A patch of aromatic and aliphatic side chains bordered by carboxylates asks two things of a binder: cover the greasy surface closely, and leave the charges with water or a suitable partner. Here that patch lies on a mostly helical face of a bacterial phenylalanine-4-hydroxylase, and the binder is a helical miniprotein of 79 residues. All the structures and changes in binding described here are computed, not measured.

Target sequence: MEPDVFHDVFGHVPLLFDQVFADYLQQYGLGGPKAIAHDAVDILARLYWYMVEFGLIMTEDGVKAYGAGMLSSFGETQYSVDDPTPNRISFDLERVMRTRYWIDRYQSTYFVLPSFEKLFRDSIDTDFGPLYEKLKALEPYAPDAVLATDHVIHRGVGITGA

Starting binder: SRSARLRRMIRDTKNFLRLLKRILGKLEERGRRNPGLLRDPYYQKVVRAQREDIRLVKESIEELKRELVIAEIEEGILQ

Predicted complex (target, then binder):
């Protein structure tokens, strides 16, 4: 058994319980009713999926997993951080909220926070009502999409037959 | 129709509730496996936030269900 594997999962625990991230989740809990009122729960779910369930963060030691969904799965934790297949793209609030996700498989893309403060500030500084109405009018991105405007940390090698 | 839209919204919101419960379940499992976390104030705050999210979303589902009954009466589906 590899001690580093188990340590990596638990080594991300302090990041998950960072004061700023905890404050974000407490404030974000009030966002559910607003998303429901705008018929935009699917848009909000993308933010939860990518940032709360499957979030990555840049640290001094490189990209680390913090997402709740990954901390109980050694395989997906290792895949999200190390595997060449998926994209790793720097976090942008609207970019994440426009991106569809896979439910029953590993993601084609993972988003990397520069800091928990960035997630918190962007979420607080944004009025989600108008944002939901804006995003409802736009086509969502495919799970594997890479845009010219993305800050790409790792361009996935993909699975497509090319 | 308004009732069809409300039924879709209820379904979508129930799916979101499942996601929130999944996240809470994973957090609680970690607390069981690492009891020291139960005393960590940031762990406590995160768990409380997830429980509050769940509570608020459940309340919203009940509001949507009340709106659905009204819509179905207005549309002649219920009597």
């Amino acid at each position: 058994m590899e001690p580093d594997v188990f340590h990596d999962v638990f080594g991300h625990v302090p990041l998950l319980f960072d004061q700023v991230f905890a404050d974000y989740l407490q404030q974000y809990g009030l966002g559910g009713p607003k998303a429901i009122a705008h018929d935009a729960v699917d848009i909000l779910a993308r933010l939860y999926w990518y940032m709360v369930e499957f979030g990555l963060i840049m640290t001094e030691d490189g990209v680390k997993a913090y997402g709740a969904g990954m901390l109980s799965s050694f395989g997906e934790t290792q895949y999200s951080v190390d595997d060449p297949t998926p994209n790793r793209i720097s976090f942008d609030l609207e970019r994440v909220m426009r991106t569809r996700y896979w439910i029953d498989r590993y993601q084609s893309t993972y988003f990397v926070l520069p800091s928990f403060e960035k997630l918190f500030r962007d979420s607080i500084d944004t009025d989600f009502g108008p944002l939901y109405e804006k995003l409802k009018a736009l086509e969502p991105y495919a799970p594997d999409a890479v845009l010219a405007t993305d800050h790409v940390i790792h361009r996935g090698v993909g699975i497509t037959g090319a | 129709s308004r009732s069809a839209r409300l039924r879709r919204m209820i379904r979508d919101t129930k799916n979101f509730l499942r996601l929130l419960k999944r996240i809470l379940g994973k957090l609680e499992e970690r607390g069981r496996r690492n009891p020291g976390l139960l005393r960590d104030p940031y762990y406590q705050k995160v768990v409380r936030a997830q429980r509050e999210d769940i509570r608020l979303v459940k309340e919203s589902i009940e509001e949507l269900k009340r709106e659905l009954v009204i819509a179905e009466i207005e549309e002649g589906i219920l009597q």

The first variant carries Asp40→Ile, in a binder loop where the aspartate only grazes the target's Phe17. Relative to the starting design, predicted binding deteriorates. The variant has no reliable modelled pose, so contacts cannot explain why a greasier side chain near an aromatic ring fails to help.

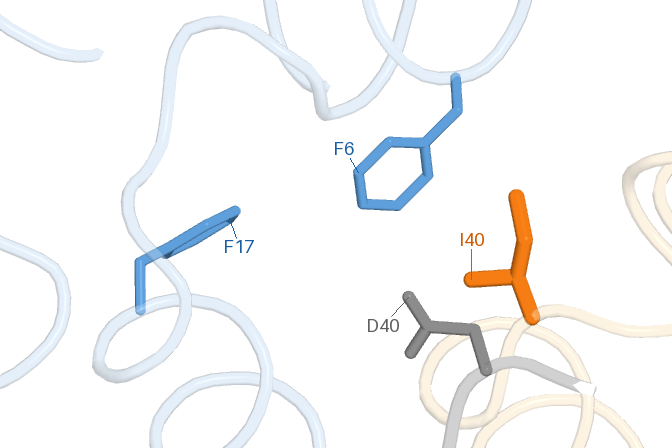
Asp40→Ile near target Phe6 and Phe17, with the old side chain gray, the new one orange and target residues blue. In every panel, a dashed line is a polar contact in that particular model; a bond that most other predictions lack is treated as absent in the text.

Arg30→His changes a helix 1 residue that rests against the target's Val13 and Leu71. It is predicted to make the binder tighter, and it is carried forward. The histidine keeps Leu71 and trades Val13 for the target's Phe6 and Phe17. A compact, mostly neutral side chain probably suits this hydrophobic corner better than a long, charged one.

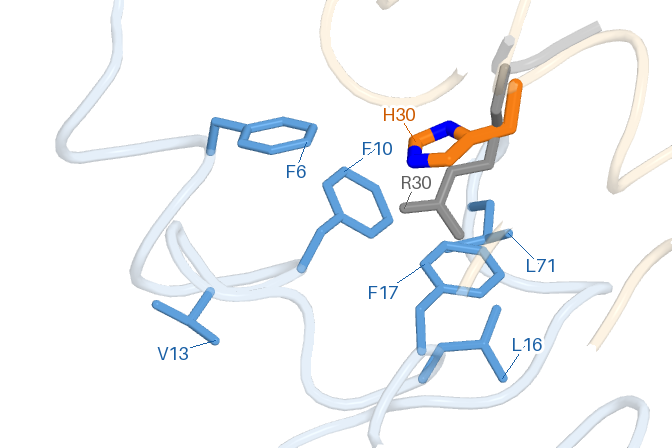
Arg30→His among target Phe6, Val13, Phe17 and Leu71.

Met9→Phe replaces a helix 1 methionine lying against the target's Asp39. Compared with the best design so far, the predicted effect is strongly unfavorable. No dependable pose emerges, but a rigid ring may not fit where a flexible chain did.

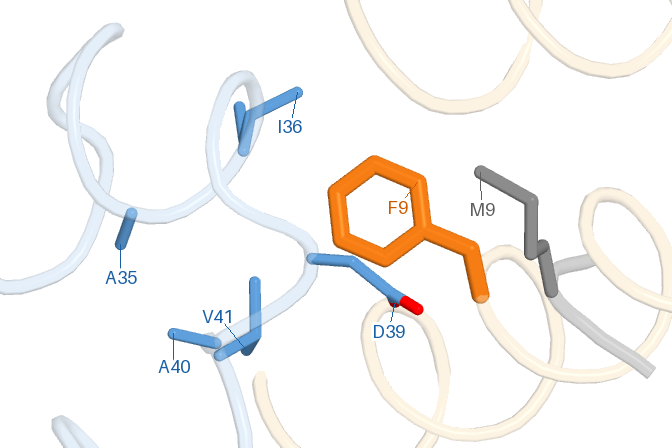
Met9→Phe beside target Ile36, Asp39 and Val41.

The next variant pairs Leu27→His in helix 1 with Gln50→Val in helix 3. The leucine touches the target's Phe17 and Ala68, while the glutamine just brushes its Leu25 and Tyr48. The predicted effect is much weaker binding, with no clear placement on the target. Burying a polar ring in place of leucine could be costly, though neither mutation is tested alone.

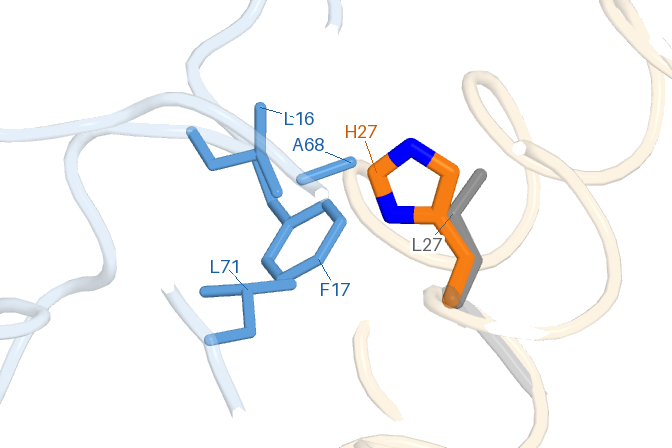
Leu27→His, laid onto the earlier design's pose, with target Leu16, Phe17, Ala68 and Leu71.

Leu19→Gly removes a helix 1 side chain that covers the target's Ala45 and Trp49. Predicted binding declines. The glycine makes only glancing contact with the target's Glu53, so the likely cost is lost hydrophobic packing, perhaps along with a floppier helix.

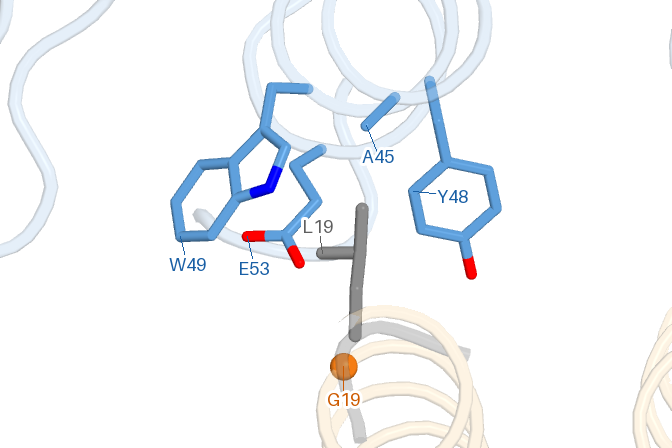
Leu19→Gly with target Ala45, Trp49 and Glu53.

Arg8→Thr and Asp12→Val change two helix 1 residues facing the target's Asp39. The arginine forms a salt bridge with it, while the aspartate puts a like charge nearby. Together the mutations are expected to make a far looser binder, and its pose is uncertain. Losing the bridge and adding β-branched residues, which helices tend to disfavor, may outweigh any relief from repulsion.

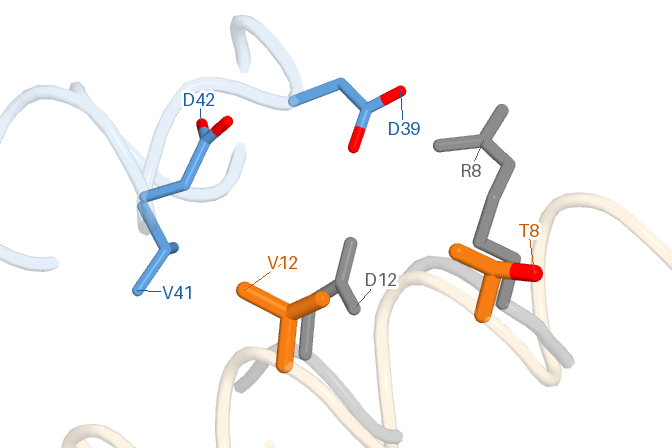
Arg8→Thr and Asp12→Val near target Asp39, Val41 and Asp42.

Phe16→Val comes with Gln50→Tyr. The helix 1 phenylalanine nestles among the target's Val41, Leu44, Ala45 and Tyr48, while the glutamine skims its Leu25 and Tyr48. The computed verdict is strongly unfavorable, and no trustworthy pose results. Valine probably cannot fill the ring's space, although the bulky new tyrosine may share the blame.

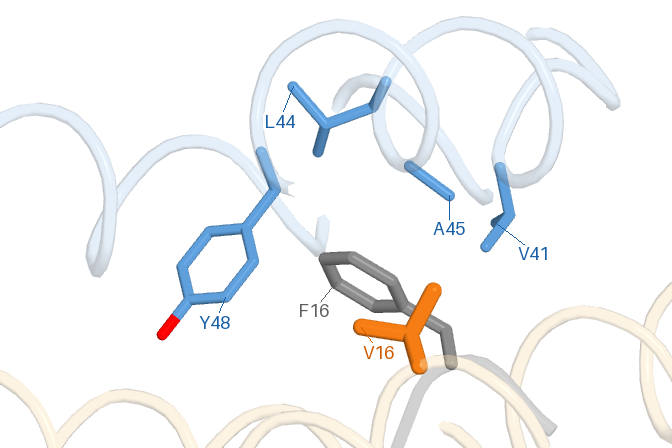
Phe16→Val with target Val41, Leu44, Ala45 and Tyr48.

Arg8→Lys alters the salt-bridge partner of the target's Asp39, and the accompanying Ile23→Arg replaces a helix 1 residue touching the target's Tyr48, Val52 and Glu53. Binding is expected to become much weaker. With no settled pose, the cause is a guess: arginine may crowd its site, or the shorter lysine may bridge less well.

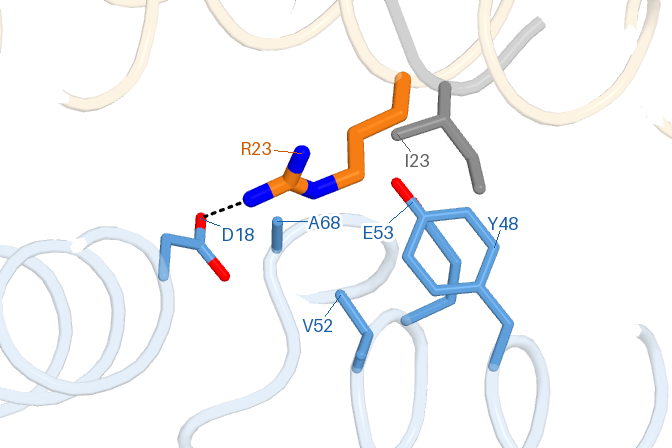
Ile23→Arg near target Tyr48, Val52 and Glu53.

Asp53→Val acts on binder helix 3, where the aspartate lies against the target's Gly29 and hydrogen-bonds to its Tyr48. Predicted binding deteriorates sharply, and the binder cannot be placed with confidence. Valine cannot make that bond, and its branching may be awkward so close to the target's backbone.

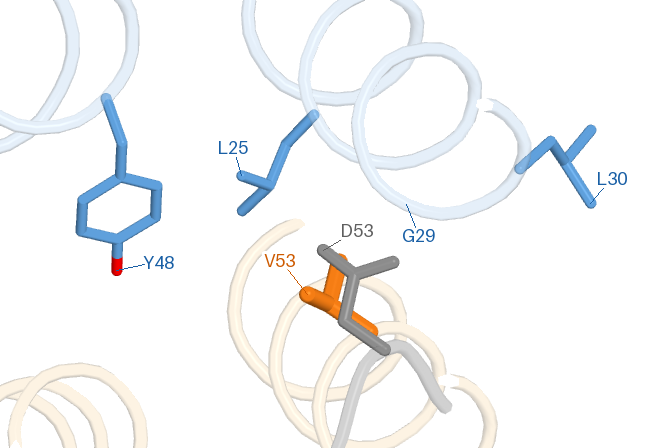
Asp53→Val with target Leu25, Gly29, Leu30 and Tyr48.

His30→Ile is combined with Ser60→Ala. The histidine contacts the target's Phe6, Phe17 and Leu71, and the helix 3 serine meets its Ile36. The binder is predicted to be neither appreciably tighter nor looser, so neither mutation is kept. Isoleucine retains Phe17 and Leu71, and alanine retains Ile36, while binder Lys26 loses its salt bridge to target Glu53 and gains contact with target Ala68. Both replacements seem to preserve enough packing.

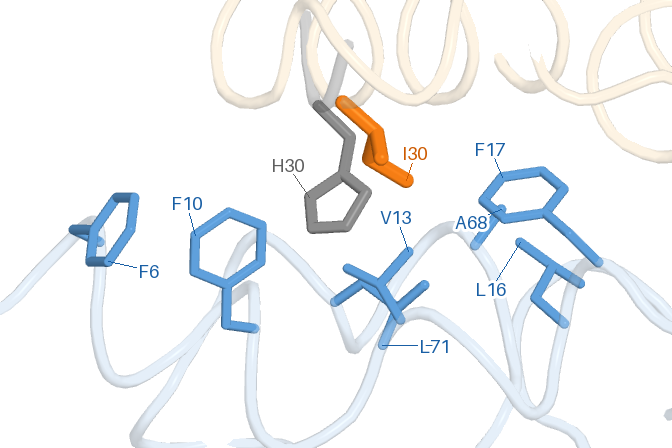
His30→Ile among target Phe6, Phe17, Ala68 and Leu71.

Ile23→Ser shrinks the side chain lying against the target's Tyr48, Val52 and Glu53. The prediction is roughly neutral, and isoleucine stays. Serine still touches Tyr48 and hydrogen-bonds to both it and Glu53, which may compensate for the smaller hydrophobic surface. Elsewhere, binder Leu27 reaches target Leu71 while binder Arg22 leaves target Trp49.

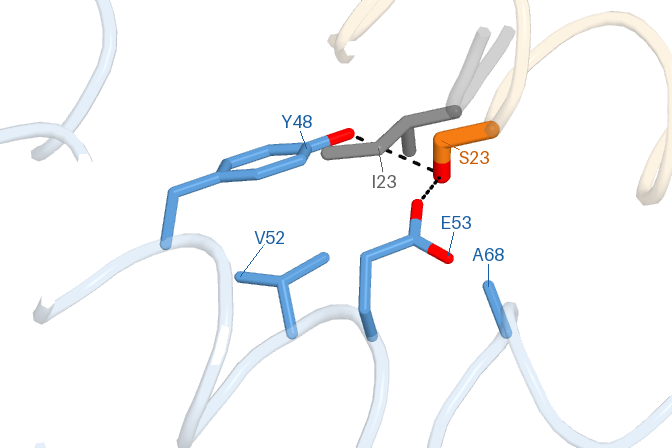
Ile23→Ser with target Tyr48, Val52 and Glu53.

Thr13→Ser trims a methyl group from a helix 1 residue touching the target's Ile36. The predicted effect is stronger binding, making this the best design so far. Serine keeps that contact, and in binder helix 3, Glu52 and Leu56 now reach target Leu30 while Val57 meets target Gly32. The smaller side chain may let both helices settle closer.

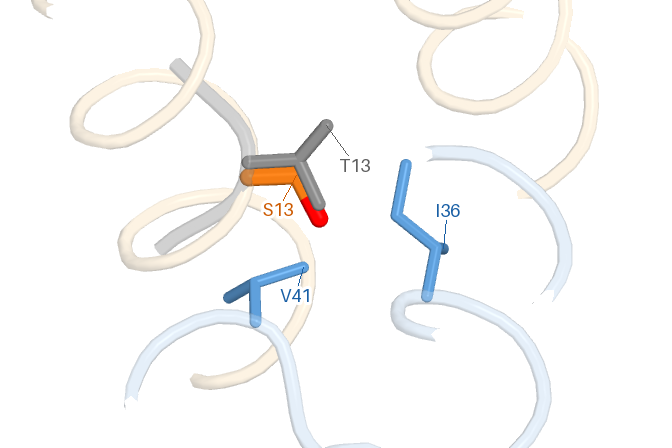
Thr13→Ser beside target Ile36 and Val41.

Arg22→Lys and Asp53→Ile arrive together. The helix 1 arginine leans on the target's Trp49 and forms a salt bridge with its Glu53. The aspartate now touches target Gly29 and Leu30 and hydrogen-bonds to Tyr48 and the Gly32 backbone. Predicted binding falls steeply. The lysine finds no lasting partner, and the isoleucine meets target Leu25 and Gly29 without the old hydrogen bonds. Binder Gln50 picks up the bond to Tyr48, but packing is lost elsewhere on both helices. Either mutation could be responsible.

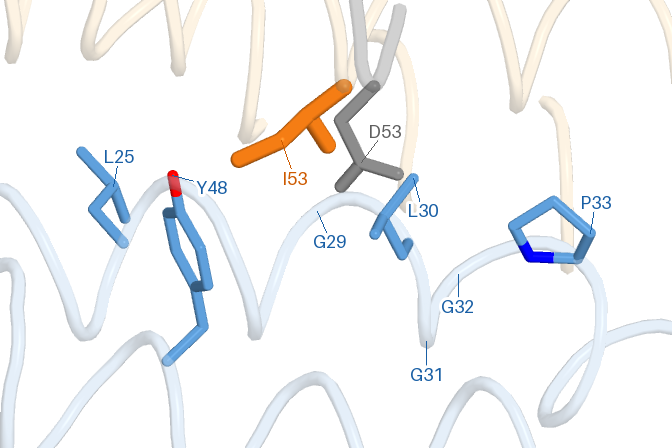
Asp53→Ile with target Leu25, Gly29, Gly32 and Tyr48.

Met9→Asn and Asp53→Trp replace the methionine beside target Asp39 and that same aspartate, bonded to target Gly32 and Tyr48. They are expected to make the binder much looser. Asparagine keeps Asp39 and bonds to the target's Ile36 backbone, while tryptophan bonds to its Leu25 backbone and spreads over Leu25, Leu30, Gly31 and Gly32. However, binder Tyr42 and Glu52 lose contacts, and binder Asp12 approaches the like-charged target Asp42. The large ring may shift the binder, though its effect is not isolated.

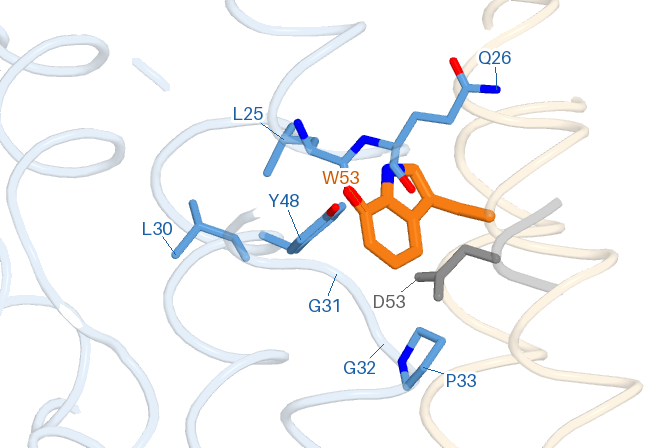
Asp53→Trp with target Leu25, Leu30, Gly31 and Gly32.

Ser13→Gln lengthens the side chain next to the target's Ile36. The computed call is strongly unfavorable. Glutamine meets target Val41 instead, binder Val57 and Leu64 both lose Ile36, and binder Asp12 again nears target Asp42. With serine ahead of both threonine and glutamine, space here appears limited.

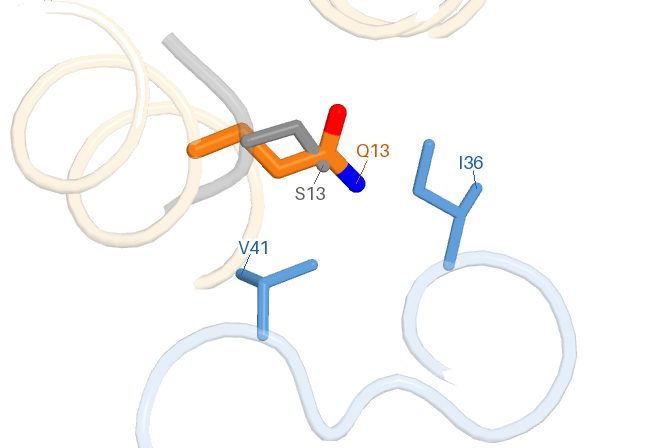
Ser13→Gln beside target Ile36 and Val41.

Tyr42→Asn and Val46→Ile sit a turn apart on helix 3. The tyrosine touches the target's Phe17, Gln19 and Ala22, hydrogen-bonding to Gln19, and the valine touches its Ala22 and Leu25. Binding is expected to strengthen, and both mutations are kept. Asparagine bonds instead to the Phe17 backbone and adds contact with target Asp18, while isoleucine keeps valine's partners and reaches Phe17. The gain could come from the backbone bond, the extra packing or both.

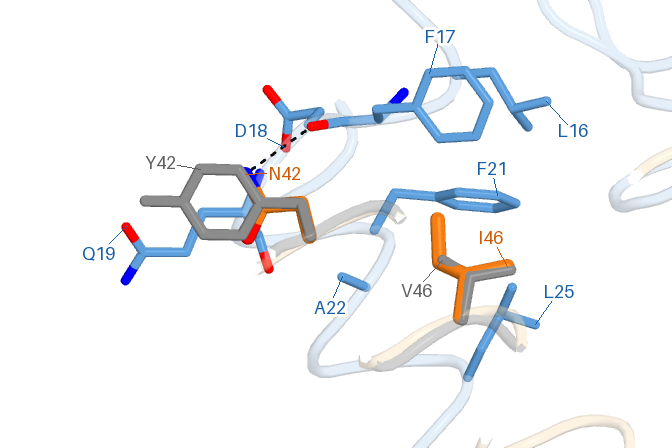
Tyr42→Asn and Val46→Ile with target Phe17, Asp18, Gln19, Ala22 and Leu25.

Lys26→His is paired with Asp53→Gly. The helix 1 lysine forms a salt bridge with the target's Glu53 and touches its Gly69. The aspartate sits against target Gly29, here bonding to Tyr48 and the Leu30 backbone. Predicted binding improves, and the pair is retained. Histidine hydrogen-bonds to Glu53 and covers target Ala68 and Gly69, while glycine hardly reaches Gly29 and Leu30. Binder Ile23 also gains contact with target Tyr48, and binder His30 bonds to the Ala68 backbone. Since the aspartate's hydrogen bonds are dispensable here, bulk or shape may better explain the earlier losses at that position, though neither mutation can take sole credit.

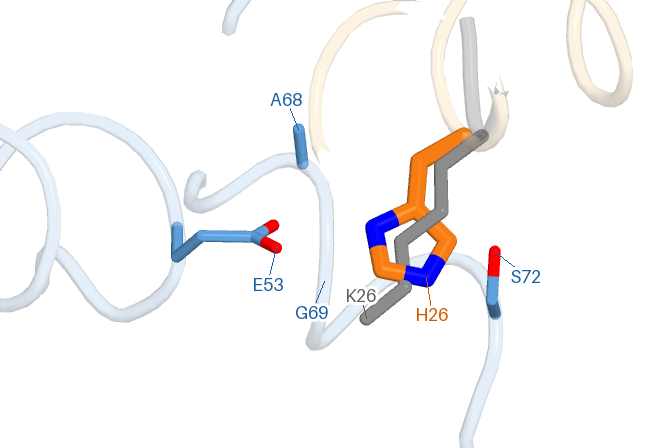
Lys26→His with target Glu53, Ala68, Gly69 and Ser72.

That variant is the best overall, with a confidently modelled interface and far better predicted binding than the start. It carries Thr13→Ser, Lys26→His, Arg30→His, Tyr42→Asn, Val46→Ile and Asp53→Gly.

Its sequence: SRSARLRRMIRDSKNFLRLLKRILGHLEEHGRRNPGLLRDPNYQKIVRAQREGIRLVKESIEELKRELVIAEIEEGILQ

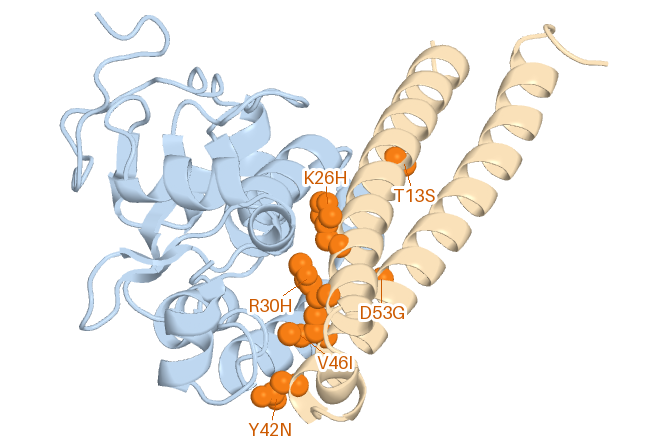
The whole final complex, with the target pale blue, the binder pale orange and side chains that differ from the start as orange spheres.

Against this target, the predictions favor keeping a hydrophobic face on helix 1: binder Phe16 and Leu19 over the target's Val41 to Trp49 stretch, and Leu27 against its Phe17. Of these, only Leu19 is tested alone. Around that same Phe17, they favor histidine over arginine at binder position 30, with isoleucine apparently tolerated, and the combination of binder Asn42 and Ile46. The target's carboxylates keep polar partners in the best design, with binder Arg8 facing Asp39, and binder Arg22 and His26 facing Glu53.

Where the binder passes the target's Gly29 to Ile36 stretch, the predictions favor small residues: serine at binder position 13 and, alongside His26, glycine at 53. They argue against bulky or β-branched side chains at those two positions, phenylalanine at 9, isoleucine at 40 and stripping away the side chain at 19.